The target was a DUF2922 domain-containing protein from Abiotrophia, possibly just one domain of it. Its site combined one face of a helix, neighbouring strands and two loop regions.

Target sequence: MAEVKTTKKLDLNFKAADGKSKKISLAHAKDNLDANTVKSAMDTIVAKNIFEKDSVDQYASAKNANMVTRSVEEIYKAEN

Starting binder, a 78-residue minibinder: DEEEEELFRDIFSIFVLLFELSVAEPPESVEEARELRDELLEQLMSDRFRGEDRGPPRIVARVAARHDREFAEILRRQ

The two are predicted to dock like this:
């Protein structure tokens, strides 16, 4: 009988000042997070602007946030 | 020194915001809280803080120590 394993994480997607993508992935994300709570956290990170690399602000703007659910059903497993 | 304290406060604020988003079930011990904290700090340490090339271990250690103390106080009150 196949077993389904489900994991859930919240991806916070930002853009660096040079246009490169930056992501913070939060495992064990709360269920029922509302958009305003997530937006407020991301806006705070942008406003504080404390992360940089080679003089490039790493979290210059917020892009989006995705709740990513991954389900894996094992339908075959080789024996040892 | 004033700039370092402001940086610490900013890092701690961001950490707390992110920790609160990622705690689906509240940890029941400081050790459980540390495991969740360490995973989050590992991601943040992959970036650099302003003026740092590899993230400042001292500031991260302060954030971790501060969170441990506050979480232990919460558990003690239960």
């Amino acid at each position: 009988m196949a077993e389904v394993k489900t994991t859930k994480k919240l991806d916070l997607n930002f853009k660096a000042a040079d246009g490169k993508s930056k992501k913070i992935s939060l495992a064990h994300a709360k269920d029922n997070l509302d958009a305003n709570t997530v937006k407020s956290a991301m806006d705070t990170i942008v406003a504080k602007n404390i992360f940089e690399k080679d003089s490039v602000d790493q979290y210059a703007s917020a892009k989006n946030a995705n709740m990513v659910t991954r389900s894996v059903e094992e339908i075959y497993k080789a024996e040892n | 020194d004033e700039e370092e304290e402001e940086l610490f406060r900013d890092i701690f604020s961001i950490f707390v915001l992110l920790f609160e988003l990622s705690v689906a079930e509240p940890p029941e011990s400081v050790e459980e809280a540390r495991e969740l904290r360490d995973e989050l700090l590992e991601q943040l340490m992959s970036d650099r803080f302003r003026g740092e090339d590899r993230g400042p271990p001292r500031i991260v250690a302060r954030v971790a120590a501060r969170h441990d103390r506050e979480f232990a106080e919460i558990l003690r009150r239960q």

All structures and effects described here came from a structure prediction model, and real binding may differ.

At the start, the binder's first helix laid Leu18 and Leu21 against a hydrophobic patch around target Leu26, and Ile14 against target Ile45 and Ile50. The binder loop after the second helix ran along target residues 49 to 52. Each candidate was compared with the template, the best design up to that point.

## Candidate 1

L18Q, L21W and R50G made binding less likely, by the model, and were dropped. The complex could not be placed reliably, so the new contacts were unknown. In the template, binder Leu18 had touched target Ile24, Leu26 and Ile45, and binder Leu21 had touched target Leu26 and Leu33. A polar glutamine or a bulky tryptophan might have fitted this patch poorly. Glycine also removed binder Arg50's means of pairing with target Asp57.

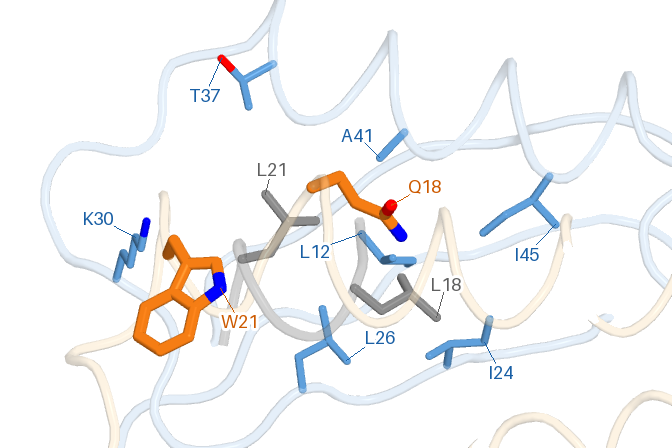
L21W and L18Q laid onto the earlier pose, with old side chains gray, new ones orange and target residues, including Ile24, Leu26 and Ile45, blue. Each close-up shows one of several predicted models, with close polar atoms joined by dashes; the discussion ignores those that don't recur across predictions.

## Candidate 2

L17N with G51E was predicted to be harmless but no help, and the template stayed. In the first helix, binder Asn17 still reached target Ala41 but not Thr44. In the loop, binder Glu51 lacked the backbone hydrogen bond that glycine had made to target Glu52. Neither lost contact appeared essential.

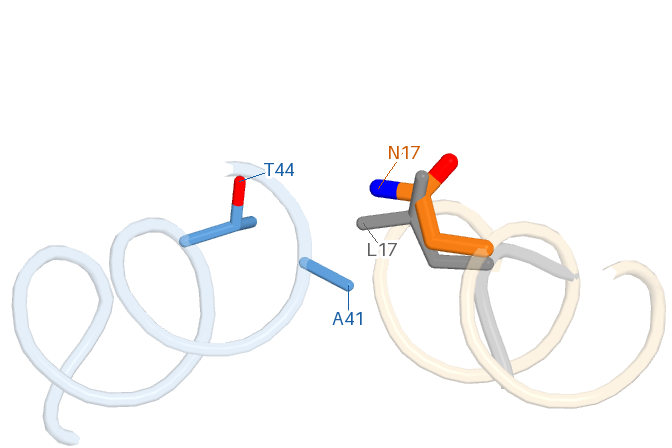
L17N beside target Ala41 and Thr44.

## Candidate 3

A24K, L36A and R50E left predicted affinity about the same and were not kept. Binder residue 24 lost its backbone hydrogen bond with target His28, and the shorter Ala36 only grazed that histidine. Binder Glu50 gave up arginine's bonds to target Asn49, Ile50 and Asp57. New contacts may have compensated: binder Ile14 reached target Phe51, binder Leu21 reached target Leu10, and binder Glu32 hydrogen-bonded to target His28.

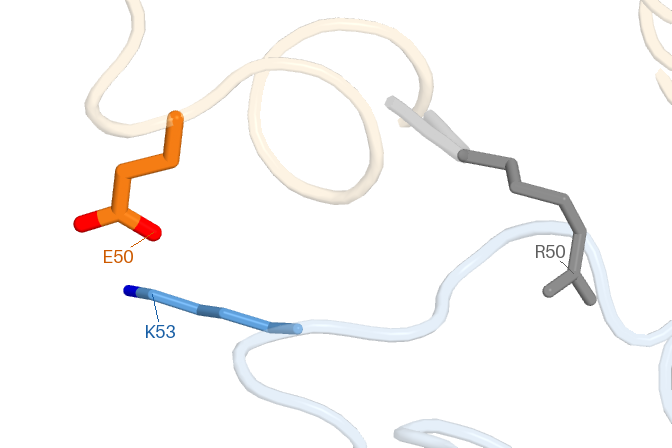
R50E near target Lys53, with the old binder laid onto the new pose.

## Candidate 4

With V23L, Q43I and D47Q, the modelled interaction got stronger, and this became the template. In the second helix, binder Ile43 traded a hydrogen bond to the backbone of target Ser25 for hydrophobic contact with target Ile24. Binder Gln47 lost aspartate's salt bridge to target Lys22, but kept the hydrogen bond to target Tyr59 and now lay against that ring as well as Phe51. Binder Leu23 stayed peripheral.

Elsewhere, binder Leu21 gained target Val38 and Ala41, while binder Leu18 drew away from target Ile24 and Ile45. Closer nonpolar packing at positions 21, 43 and 47 may have explained the gain, though no edit could be credited alone.

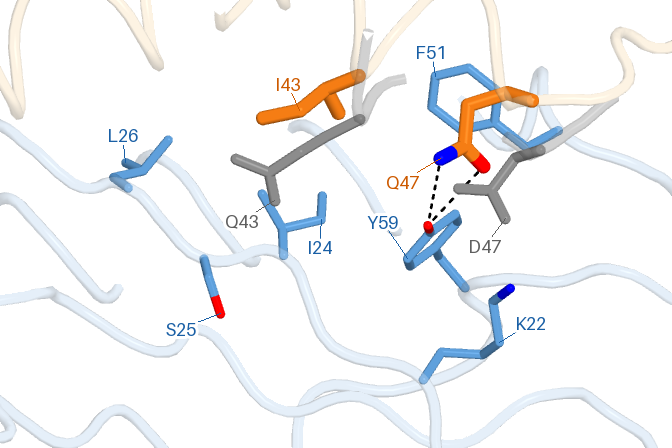
D47Q and Q43I with target Lys22, Ile24, Ser25, Phe51 and Tyr59.

## Candidate 5

Predicted affinity decreased with S22T, R48P and F49E, so none was kept. Binder Thr22 added contacts with target Leu26 and Lys30. Binder Pro48 still touched the target loop but lost the backbone hydrogen bond with target Glu52, plausibly because proline has no amide hydrogen. Binder Glu49 replaced a ring resting on target Phe51 with a charge that hardly met the target. Either loss could have outweighed the additions.

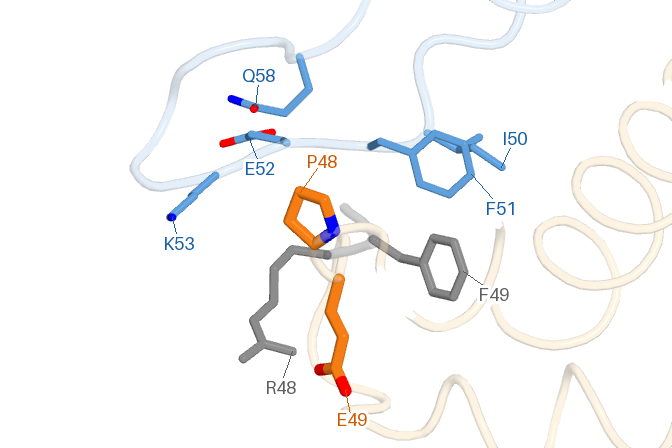
R48P and F49E along target Phe51, Glu52, Lys53 and Gln58.

## Candidate 6

I14E, E20Q and L23S were predicted to be harmful together and were discarded. Binder Gln20 kept the backbone hydrogen bond to target Lys30, and Ser23 remained marginal. Binder Glu14 lost target Phe51 and put a carboxylate against target Ile45 and Ile50. That charge in a hydrophobic spot was the likeliest cost, despite target Lys48 nearby.

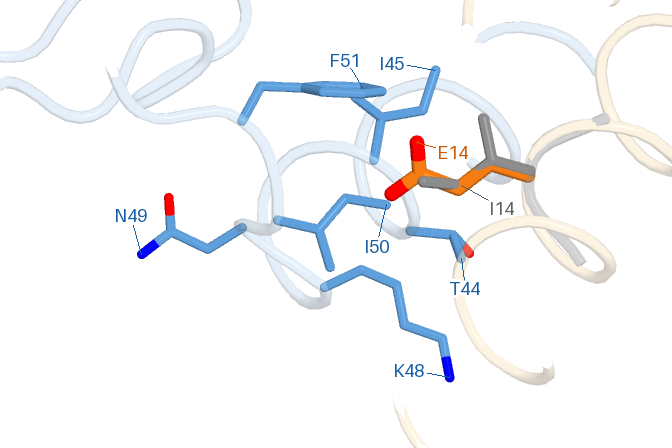
I14E among target Ile45, Lys48, Ile50 and Phe51.

## Candidate 7

L17I, L21E and L36M weakened the modelled interaction, leaving the template in place. Binder Ile17 and Met36 kept their predecessors' contacts. Binder Glu21 retained a backbone hydrogen bond to target Lys30 but lost all of leucine's packing with target Leu26, Leu33, Val38 and Ala41. Binder Phe19 and Leu23 now touched target Leu26, but apparently could not make up for the vacated pocket.

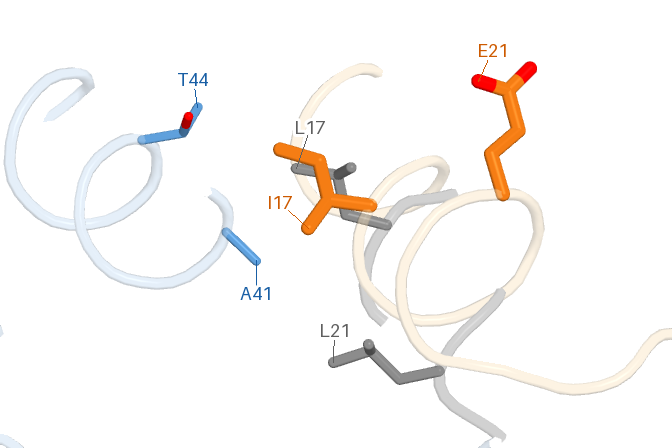
L21E and L17I near target Ala41 and Thr44, with the old binder laid onto the new pose.

## Candidate 8

Q47L alone made the binder less likely to bind, by the model, and was not adopted. Binder Leu47 still lay against target Phe51 and Tyr59, but could not hydrogen-bond to the tyrosine. This suggested that the position needed a polar tip as well as contact with the rings.

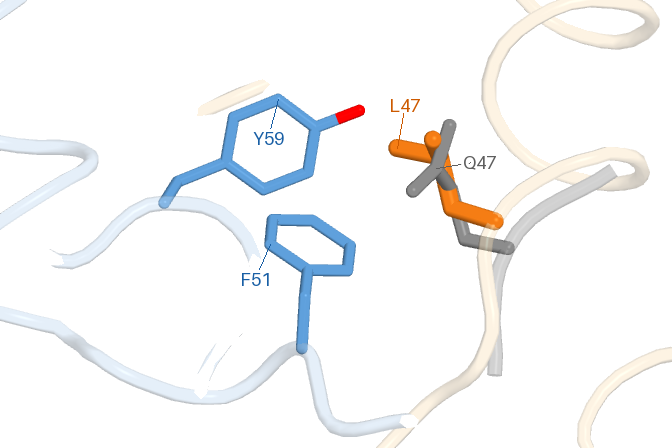
Q47L against target Phe51 and Tyr59.

## Candidate 9

D10R, I14L and Q47D lowered predicted affinity and were set aside. In the first helix, binder Arg10 exchanged the salt bridge with target Lys48 for a hydrogen bond to its backbone, and binder Leu14 lost touch with that lysine. Binder Asp47 regained the salt bridge to target Lys22 and kept its bond to Tyr59. Binder Leu7 and Leu21 also slipped from target Ile50 and Val38, respectively, so a looser first helix was one possible cause.

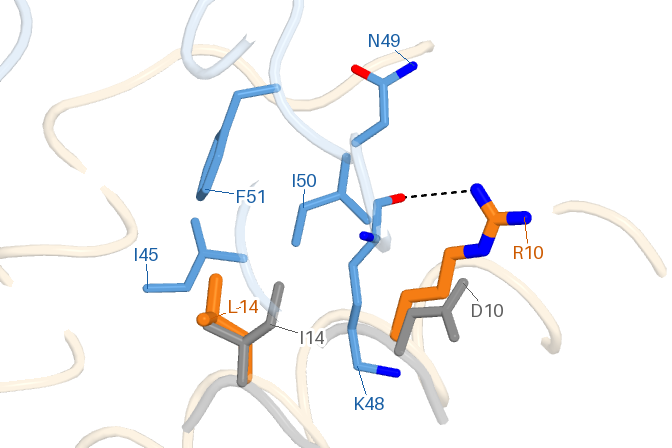
I14L and D10R beside target Ile45, Lys48, Ile50 and Phe51.

## Candidate 10

L17A and R54L were predicted to be helpful, and both entered the template. Binder Ala17 touched target Ala41 but no longer Thr44, while binder Leu21 extended its contacts to target Leu12 and Thr37. The small alanine may have let Leu21 settle deeper. Binder residue 54 had no consistent target contact before or after, though an indirect contribution remained possible.

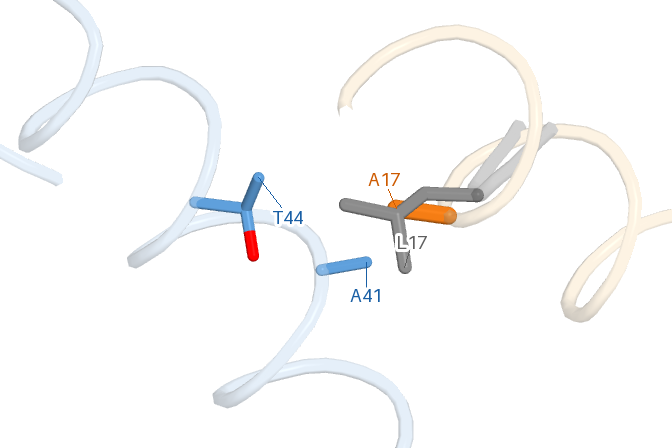
L17A facing target Ala41 and Thr44.

## Candidate 11

After D10K and E39I, the modelled interaction was about as strong as before, and the template was retained. Binder Lys10 lost the salt bridge to target Lys48 but still touched it and Ile50. In the second helix, binder Ile39 rested against target His28 in place of glutamate's hydrogen bonds to His28 and the Ala27 backbone. These polar links seemed dispensable here.

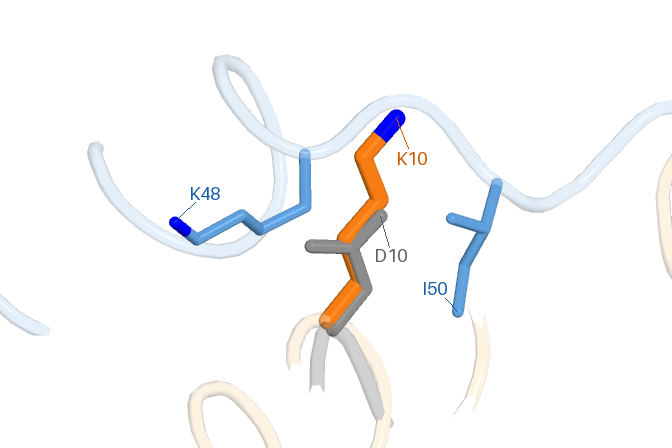
D10K next to target Lys48 and Ile50.

## Candidate 12

D10E, I14G and L21I made binding far less likely, by the model, and were rejected. No dependable pose emerged, so any explanation rested on the old contacts. Glycine removed the side chain that binder Ile14 had set against target Ile45, Ile50 and Phe51, and it tends to destabilize helices. Isoleucine branches nearer the backbone than leucine and might not have filled binder Leu21's pocket. Binder Glu10 kept aspartate's charge and was chemically a mild change.

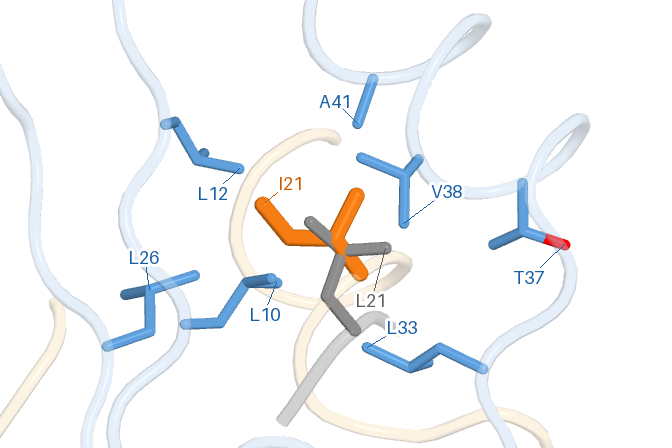
L21I with target Leu10, Leu12, Leu26, Leu33, Thr37, Val38 and Ala41.

## Candidate 13

Predicted affinity fell sharply with I11M, L44E and Q47R, and the template stood. Binder Met11 made firmer contact with target Ile50, and Glu44 only brushed target Phe51, as leucine had. Binder Arg47 left target Phe51 and Tyr59, losing the hydrogen bond, and neighbouring Arg48 lost its backbone bond with target Glu52. The long, charged residue 47 may have unseated the loop, although a new charge near target Phe51 at position 44 could also have hurt.

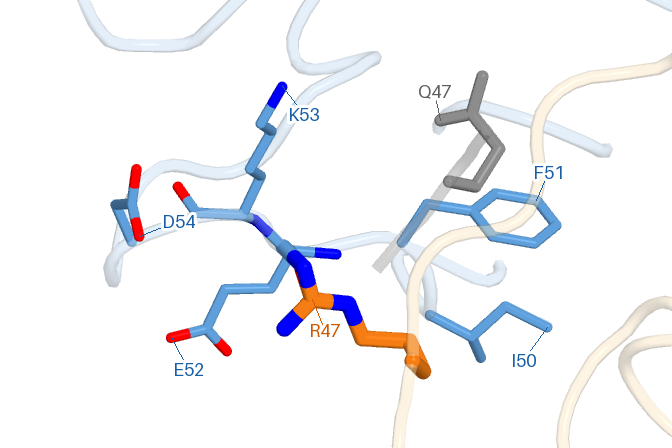
Q47R near target Ile50, Phe51 and Glu52, with the old binder laid onto the new pose.

## Candidate 14

G51H by itself increased predicted affinity and was carried forward. Neither glycine nor histidine at this binder loop position held a lasting target contact. Farther away, binder Ser22 gained target His28 and binder Glu39 gained target Leu26 and Ala27, while binder Leu18 lost target Leu26. Replacing glycine might have stiffened the loop, but the contacts did not explain the improvement.

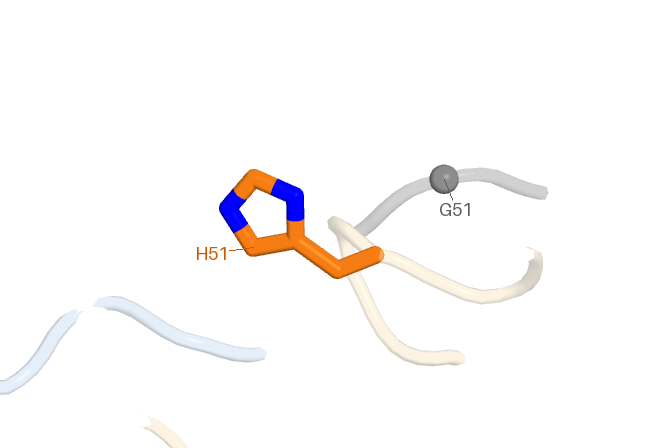
G51H, with no target residue close enough to be drawn.

## Candidate 15

L23V, E35R and F49Y made binding neither more nor less likely, by the model, and the template was unchanged. Binder Tyr49 preserved phenylalanine's contacts with target Ile50 and Phe51, as a similar ring might. Binder residues 23 and 35 lost only faint contacts with target His28, and binder Ser22 also moved off that histidine.

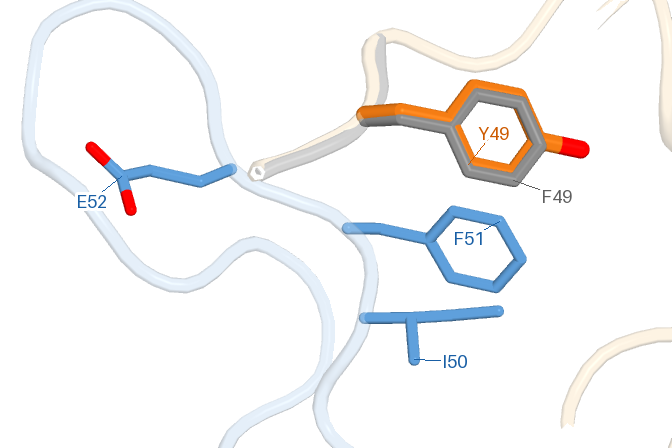
F49Y beside target Ile50, Phe51 and Glu52.

## Candidate 16

A24S, F49Y and A64G strengthened the modelled interaction, giving a new template. Binder Tyr49 again lay against target Ile50 and Phe51, binder Ser24 only skimmed target Lys30 as alanine had, and binder Gly64 in the third helix stayed off the interface. The contacts offered no explanation, and F49Y had brought no net gain alongside other edits in candidate 15.

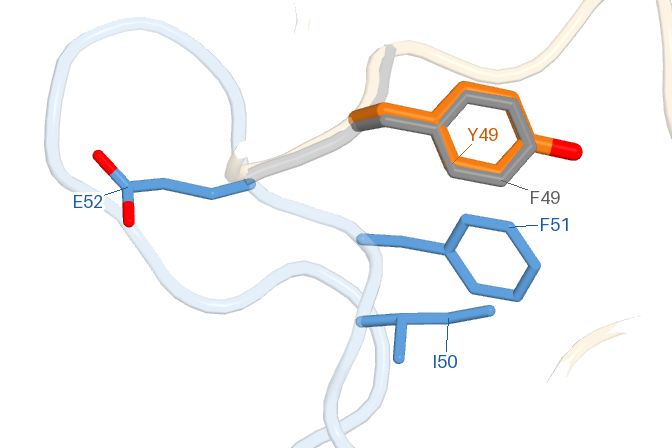
F49Y with target Ile50, Phe51 and Glu52.

## Candidate 17

The pair E35H and L40Y was predicted to be harmful and was not kept. Binder His35 remained at the fringe of target His28, while Tyr40 made fuller contact with target Leu26 than leucine had. However, binder Leu21 lost target Leu10 and Leu12, and binder Ser22 lost target His28. The larger ring in the second helix may have eased Leu21 partway out of its pocket.

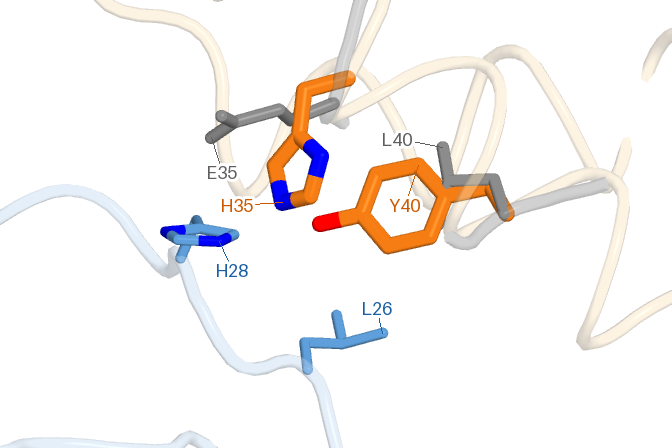
L40Y and E35H near target Leu26 and His28.

## What the predictions favored

The best design was candidate 16, which the model rated far more likely to bind than the start. It carried L17A, V23L, A24S, Q43I, D47Q, F49Y, G51H, R54L and A64G, and its interface was predicted with confidence.

Final sequence: DEEEEELFRDIFSIFVALFELSLSEPPESVEEARELRDELLEILMSQRYRHEDLGPPRIVARVGARHDREFAEILRRQ

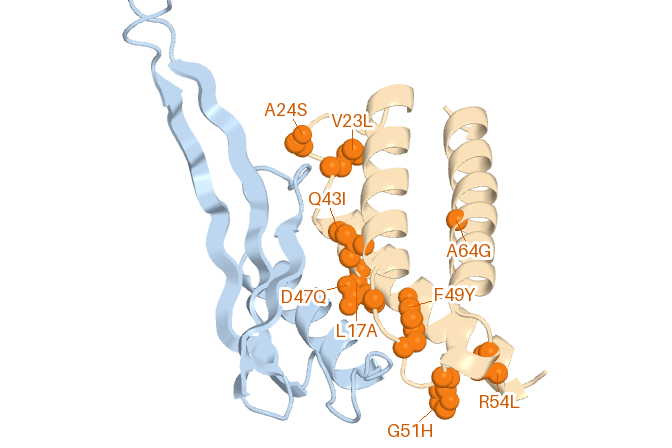
The whole final complex, with the target pale blue, the binder pale orange and side chains that differ from the start as orange spheres.

The predictions favored two hydrophobic anchors on the binder's first helix: Leu21 in the pocket formed by target Leu10, Leu12, Leu26, Thr37, Val38 and Ala41, and Ile14 against target Ile45, Ile50 and Phe51. Every candidate that replaced either fared worse, although always with other edits present. Between them, a small alanine at binder position 17 suited the target helix, and on the second helix binder Ile43 covered target Ile24.

In the binder loop, the model preferred Gln47, which both touched target Phe51 and Tyr59 and hydrogen-bonded to the tyrosine. Favored designs also had an aromatic ring at 49, a backbone bond from residue 48 to target Glu52, and histidine over glycine at 51. The side-chain bonds of binder Asp10, Glu39 and Arg50 appeared more negotiable. The predictions argued against leucine at binder position 47 and, less directly, against charge at 14, 21 or 49, glycine at 14, arginine at 47, proline at 48 and extra bulk at 40.